Client: How does a binder grip a surface where acidic side chains sit among aromatic and aliphatic ones? Covering the oily groups can also strip water from the charges. My target is an FeS cluster biogenesis domain-containing protein from Enterococcus.

Target sequence: MKITLSEEAKERIAQHLDEHKLVLLTFEDGVGPYSQHAMIHMQTQFSLNIISDTMPKEDYDETIPTNLVDFWIKGYSKEDLQENMRITLNPRLSTFALTGDGGTIDDNLGFIDFTKKMS

Starting minibinder, 86 residues: SNMSEREVEELLREAREVYERGKRGELSFEEMREVQRRLAEIFKNLDEVVREKFINILRAKDAGSMKRYMHALVRFLEYLLEKMRQ

The predicted pose of the binder on its target:
């Protein structure tokens, strides 16, 4: 199982990273501290989250290799993913999409950096 | 009002059945629409928080999306039952 980020998606995500940050691909089931913000979004089934390596991640017990960094997932959400996936960014709308061999998984992929100050 | 443990258990049983059918590729478009109609009636009688959390199941456009939403609902209800029983 792997995810290939488009160059636009890779650049956007990399802006949020340093050696103390992790990327989560969160299944939006309302379980855990990072699935609370997207539960009212219309088509969101997954979100990308940035957390620091000191923040809780007990629900995220598996990784998926990518062309940037490994992404952490809730292991039970693996059956909702596909063997070969892509994440793309619409630069005009700043929206991410997750697609795979079987078609679109989430064309309105959430993106939240939990390490940033909220205003 | 809050959901009872029995109401959560009943919804979980329903959600698991639909999810398992989706995993087997056994949800036709017509069956998906029928499940959505049934869930709409169930959601009218449920706690607003649960209804708002999963209203997008009623808007799913294909069996793949439906299966994933149902899995999310199953996981949430299992978590909720665990909390209610502690």
């Amino acid at each position: 199982m792997k995810i290939t980020l488009s160059e636009e998606a890779k650049e956007r995500i990399a802006q949020h990273l340093d050696e103390h940050k992790l990327v989560l691909l969160t299944f939006e089931d309302g379980v855990g501290p990072y699935s609370q913000h997207a539960m009212i979004h219309m088509q969101t089934q997954f979100s990308l989250n940035i957390i620091s390596d000191t923040m809780p991640k007990e629900d995220y017990d598996e990784t998926i290799p990518t062309n940037l960094v490994d992404f952490w997932i809730k292991g039970y959400s693996k059956e909702d993913l596909q063997e070969n996936m892509r994440i793309t960014l619409n630069p005009r709308l700043s929206t991410f999409a997750l697609t795979g061999d079987g078609g679109t998984i989430d064309d309105n992929l959430g993106f939240i950096d939990f390490t940033k100050k909220m205003s | 009002s809050n959901m009872s443990e029995r109401e959560v258990e009943e919804l979980l049983r329903e959600a698991r059945e639909v999810y398992e059918r989706g995993k087997r590729g056994e949800l036709s478009f017509e069956e998906m629409r029928e499940v959505q109609r049934r869930l709409a009636e169930i959601f009218k009688n449920l706690d607003e928080v649960v209804r708002e959390k999963f209203i997008n199941i009623l808007r799913a456009k294909d069996a793949g999306s439906m299966k994933r939403y149902m899995h999310a609902l199953v996981r949430f209800l299992e978590y909720l039952l665990e909390k209610m029983r502690q």

Consultant: Generally, by fitting closely and giving covered charges polar partners. All structures and binding outcomes here are computed predictions, with nothing measured in an assay.

The binder starts out mainly using helix 4. Its H71 and A72 lie against target F27, its K67 and H71 engage target D80, and its R68 reaches target Q45 and I105. From helix 1, Y19 and K23 meet target E79. Each candidate is compared with the parent sequence, the best design so far.

Client: What happens with N56F, R59K, H71R and A72M together?

Consultant: This candidate is computed to be strongly unfavorable. In the parent sequence, N56 on helix 3 hydrogen-bonds to the backbone of target M42, and R59 grazes target Q43. Binder H71 nestles among target F27, Y76, E79 and D80, while A72 meets target F27 and D29. The variant has no reliable placement, so its contacts are unknown, and no single swap can be blamed.

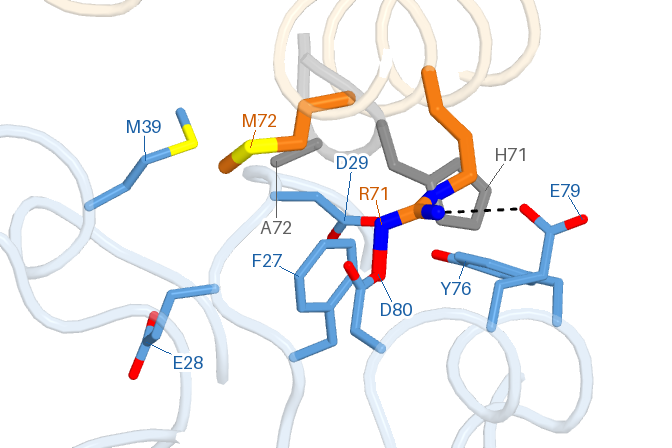
Binder swaps H71R and A72M near target F27, D29, Y76 and D80, with old side chains gray, new ones orange and target residues blue. In every panel, a dashed line is a polar contact in that particular model; only those that persist from model to model count as bonds in the text.

Client: What about R75I alone?

Consultant: That swap is computed to be favorable, and I75 enters the parent sequence. On helix 4, both arginine and isoleucine rest against target D29 and Y76. A compact hydrophobic group may suit the tyrosine ring, but the unchanged partners leave the gain unexplained.

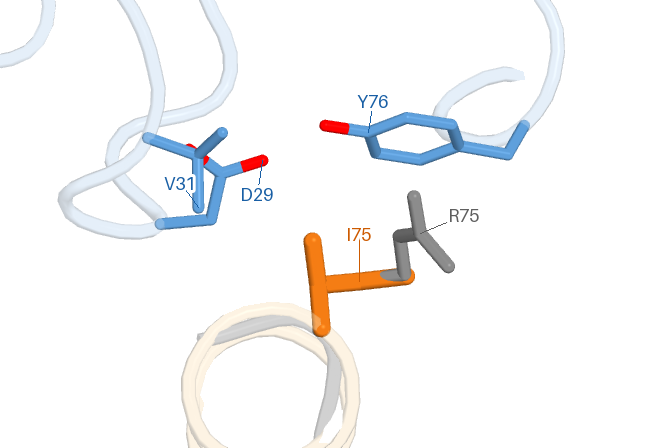
Binder swap R75I beside target D29, V31 and Y76.

Client: And Y19L, K67M, I75R and F76Y?

Consultant: The combination is computed to be very unfavorable. Binder Y19 loses its hydrogen bond to target E79, and K67 loses both its bond to that residue's backbone and its salt bridge with target D80. Neither nonpolar replacement makes a lasting contact. Binder positions 75 and 76 keep their partners, although the binder shifts. Abandoning the acidic pair plausibly hurts, but these swaps are not separated.

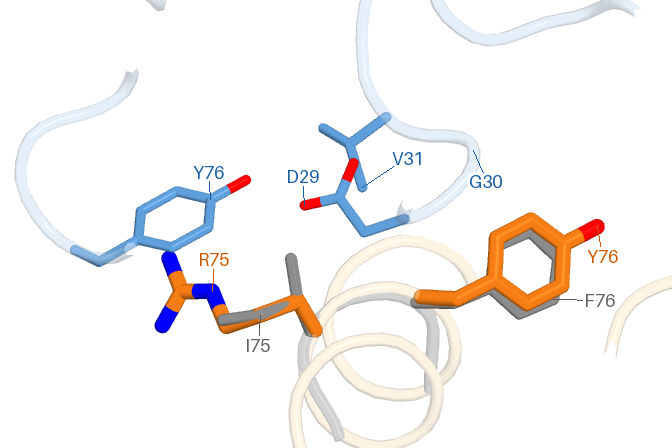
Binder swaps I75R and F76Y with target D29, G30, V31 and Y76.

Client: How do K53R, N56F, H71R and I75R fare?

Consultant: Together they are computed to be unfavorable by a wide margin. In the parent sequence, K53 has no stable partner, N56 leans on target Q43, H71 hydrogen-bonds to target D80, and I75 touches target D29 and Y76. The candidate cannot be placed with confidence. It shares N56F and H71R with the first candidate, which casts suspicion on them without isolating either.

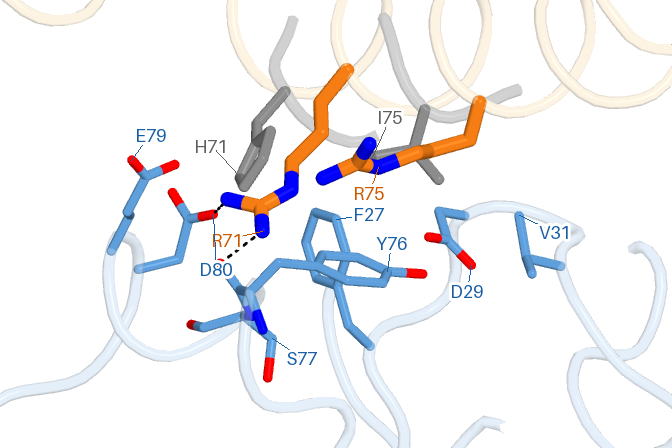
Binder swaps H71R and I75R near target F27, D29, Y76 and D80.

Client: What does A72V do by itself?

Consultant: It is computed to be strongly unfavorable. The alanine on helix 4 sits against target F27 and D29, and with valine no dependable binding arrangement emerges. Valine adds two methyl groups close to the backbone and is less suited to helices, so I infer that this spot needs something small.

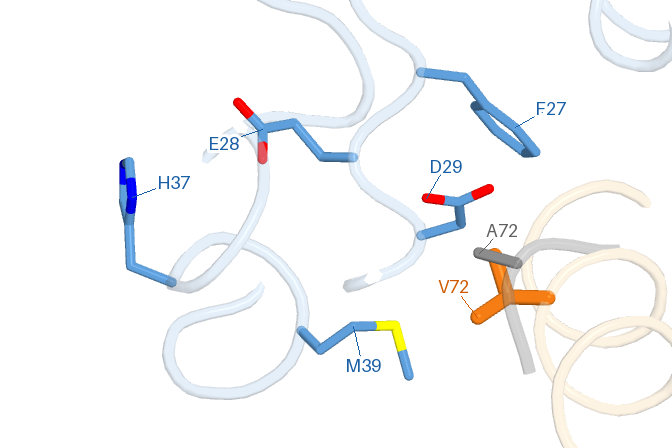
Binder swap A72V beside target F27, E28 and D29.

Client: Suppose the swaps are K67A and I75L?

Consultant: That pair is computed to be highly unfavorable. Alanine removes the amine that binder K67 offers to target D80 and the backbone of E79. Leucine stays hydrophobic but changes the shape presented to target D29 and Y76. The new placement is too uncertain to show which matters.

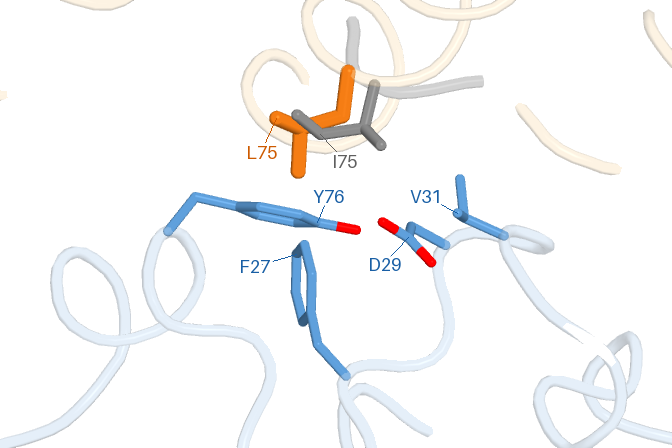
Binder swap I75L among target F27, D29, V31 and Y76.

Client: And S65A?

Consultant: It is computed to be about neutral, so the parent sequence keeps serine. This helix 4 residue hydrogen-bonds to target Q45 through its own backbone, and alanine does the same. That probably explains why the hydroxyl is dispensable.

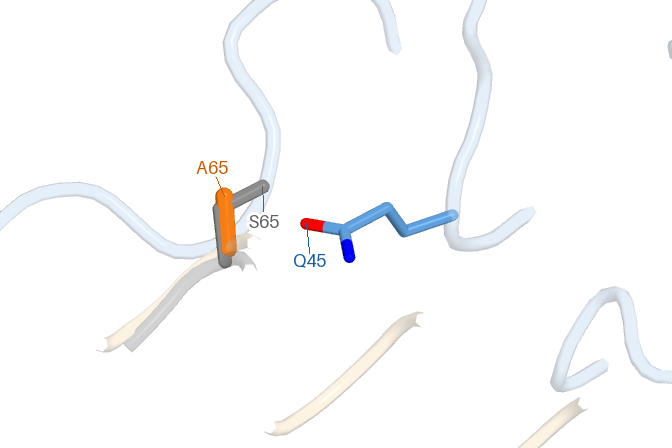
Binder swap S65A next to target Q45.

Client: What comes of Y69H with A72V?

Consultant: This candidate is computed to be very unfavorable. Histidine at binder position 69 still rests on target Q45 but lacks the tyrosine's hydrogen bond to the backbone of target Q43. Valine keeps the alanine's partners, target F27 and D29, while binder Y79 parts from target V31. The extra bulk may displace helix 4, consistent with A72V alone, though Y69H could contribute.

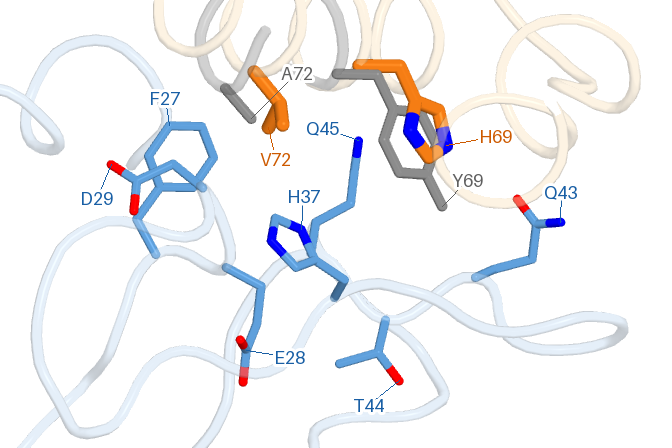
Binder swaps Y69H and A72V with target F27, D29, Q43 and Q45.

Client: How about Y19W, E31D, Y69K and Y79D?

Consultant: These are computed to be favorable, and all four join the parent sequence. Binder W19 retains a hydrogen bond to target E79 and also lays its larger ring system against it. K69 bonds through its backbone to target Q45, replacing the tyrosine's contacts. D79 still touches target V31, and position 31 on helix 2 has no steady partner before or after.

Elsewhere, binder K67 gains a salt bridge to target E79 as K23 loses one, and binder S65 and R68 lose hydrogen bonds to target Q45. The added tryptophan packing may help, but the credit belongs to the group.

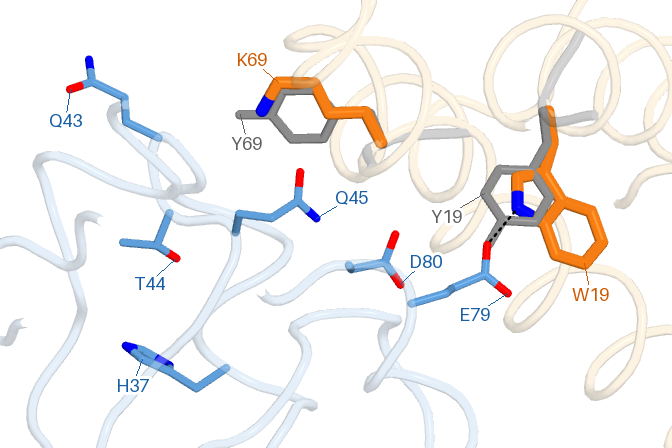
Binder swaps Y69K and Y19W with target Q43, Q45, E79 and D80.

Client: What does H71R do on its own?

Consultant: Alone, it is computed to be strongly unfavorable. Histidine fits against target F27, Y76 and E79 and hydrogen-bonds to D80. Arginine forms salt bridges with both acids and bonds to the backbone of target Y76, but stops packing against that tyrosine. Binder W19 and K67 also lose their polar links to target E79, although N56 and R68 gain contacts elsewhere. My inference is that the compact ring fits here, while the longer arginine disturbs its neighbors despite the matching charge.

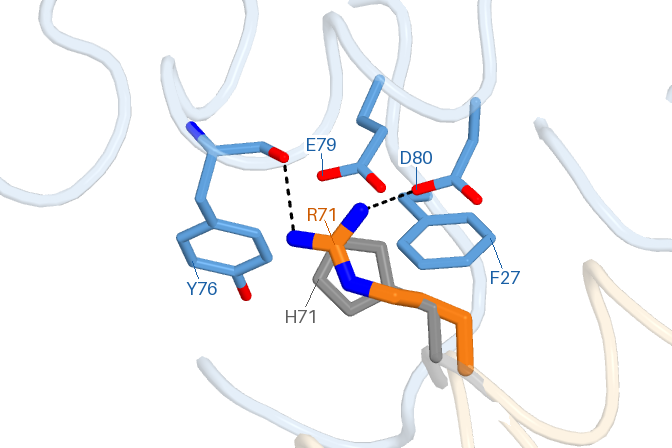
Binder swap H71R among target F27, Y76, E79 and D80.

Client: And the binder's F76V?

Consultant: The effect is computed to be large and unfavorable. Phenylalanine on helix 4 covers G30 in a target loop, whereas valine only brushes the flanking D29 and V31. Glycine leaves its backbone accessible to a broad ring, and valine probably lacks the reach. New contacts from binder K53 and R59 do not make up the difference.

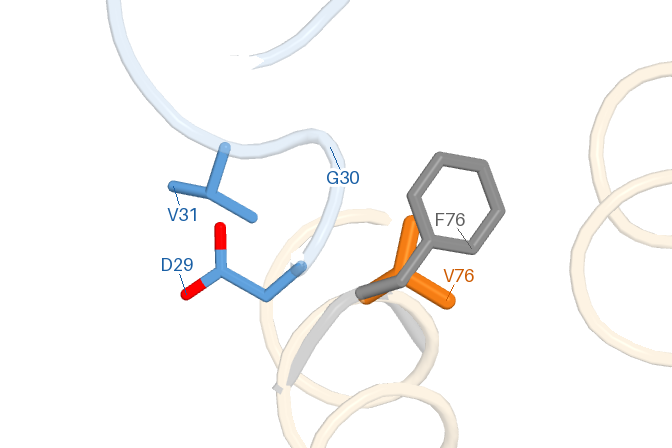
Binder swap F76V by target D29, G30 and V31.

Client: What about K23M with E52Q?

Consultant: They are computed to be highly unfavorable. Binder position 23 only skims target E79 either way. On helix 3, E52 grazes target M39 and I40, while Q52 settles against target H41. The binder shifts, and its W19 and K67 lose their polar links to target E79. Each swap removes a charge, and either could underlie the movement.

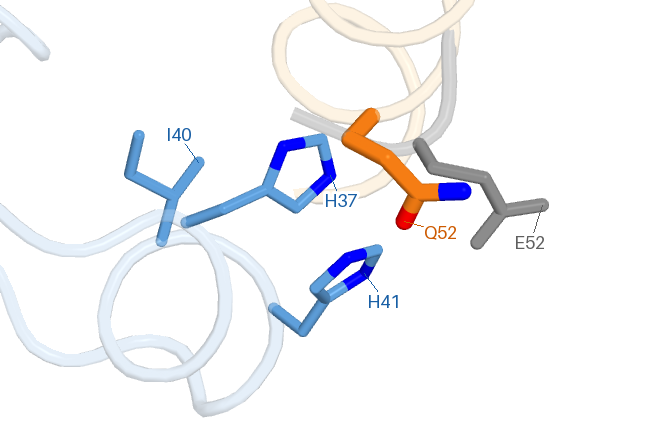
Binder swap E52Q near target H37, I40 and H41.

Client: How does a candidate with K69T, H71W, A72N and D79Y come out?

Consultant: It is computed to be very unfavorable. All four swaps alter helix 4 where it meets the target, from Q45 across F27 and D80 to V31, and no trustworthy bound arrangement results. Enlarging binder positions 71 and 72 may cause crowding, in line with the single swaps there, but that remains an inference.

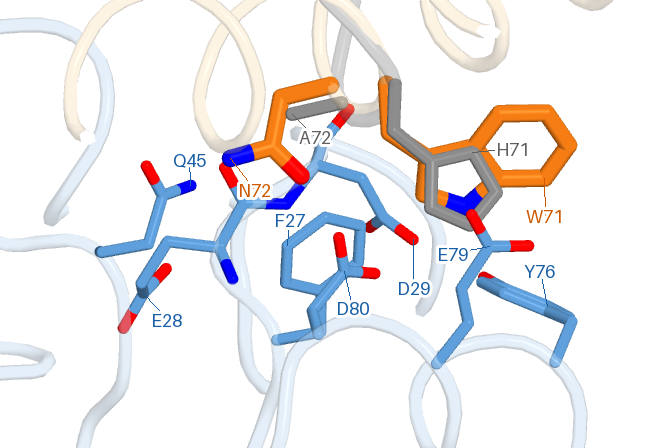
Binder swaps H71W and A72N, overlaid on the parent sequence's pose, near target F27, D29, Y76 and D80.

Client: And K53F with I75R?

Consultant: This pair is computed to be favorable, and both pass into the parent sequence. On helix 3, K53 touches target M39, whereas F53 lies against target D29 and I40, giving the isoleucine a hydrophobic partner. Restored R75 gives up target V31, keeps D29 and Y76, and adds a hydrogen bond to that tyrosine. Binder K23 regains its salt bridge to target E79 as W19 and K67 lose their polar links to it.

Since isoleucine outperforms arginine in the starting design, F53 is a tempting explanation, but the surroundings differ and it never appears alone.

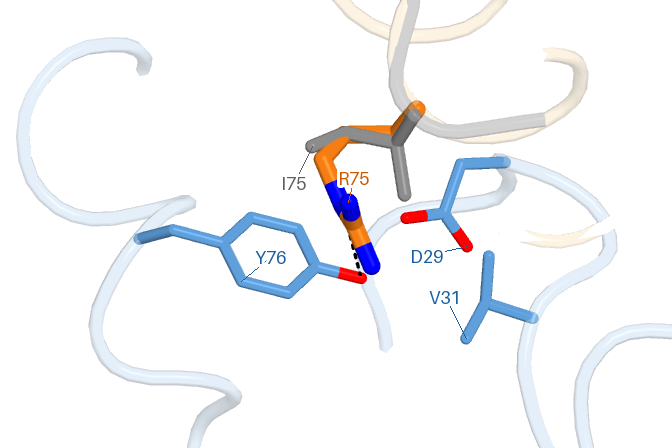
Binder swap I75R beside target D29, V31 and Y76.

Client: What is the effect of K23Y?

Consultant: That swap is computed to be strongly unfavorable. Tyrosine rests on target E79 but cannot replace the lysine's salt bridge, and binder H71 loses touch with the same glutamate. This suggests that positive charge is worth more here than aromatic surface.

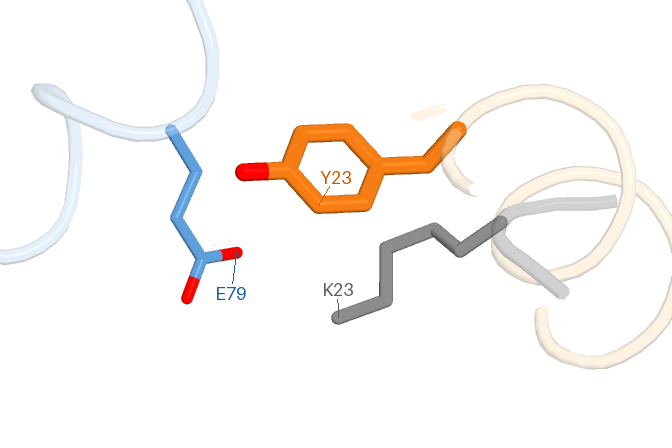
Binder swap K23Y next to target E79.

Client: And E52D with F76V?

Consultant: By a wide margin, the pair is computed to be unfavorable. Binder E52 now lies against target H41 and hydrogen-bonds to it, while aspartate, one carbon shorter, holds no steady contact. Valine again gives up target G30, and binder K69 loses its backbone bond to target Q45. F76V is already costly alone, so the share due to E52D is uncertain.

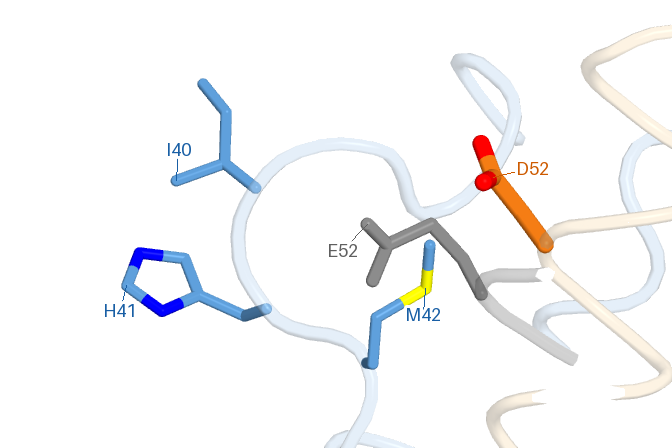
Binder swap E52D near target I40, H41 and M42.

Client: Which design is best overall?

Consultant: The one carrying Y19W, E31D, K53F, Y69K and Y79D, with position 75 back at arginine. It is computed to be far more favorable than the start, and its interface is predicted with confidence.

Final sequence: SNMSEREVEELLREAREVWERGKRGELSFEDMREVQRRLAEIFKNLDEVVREFFINILRAKDAGSMKRKMHALVRFLEDLLEKMRQ

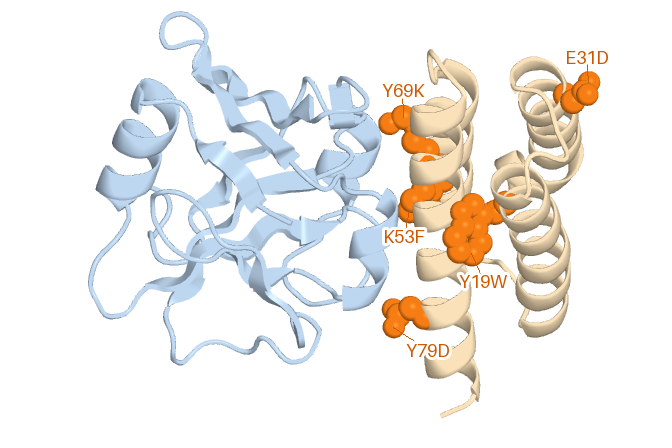
The whole final complex, with the target pale blue, the binder pale orange and side chains that differ from the start as orange spheres.

Client: So what does this target want from a binder?

Consultant: The predictions favor a closely fitted helix 4: histidine at 71 among target F27, Y76 and D80, a small alanine at 72 against target F27 and D29, and a phenylalanine ring at 76 over target G30. They also favor lysine at 23 opposite target E79. Single swaps support each of these. Binder R68 spans target Q45, D80 and I105, but is never varied.

With less certainty, because the evidence comes from combined swaps, they favor tryptophan at 19 by target E79, glutamate at 52 reaching target H41, and phenylalanine at 53 against target I40. Binder position 75 takes isoleucine or arginine depending on context, and 65 tolerates alanine.

They argue against enlarging binder positions 71 or 72, shrinking 76, or removing the polar partners of target E79 and D80. Even beside those acids, extra salt bridges do not improve predicted binding when they come at the expense of fit.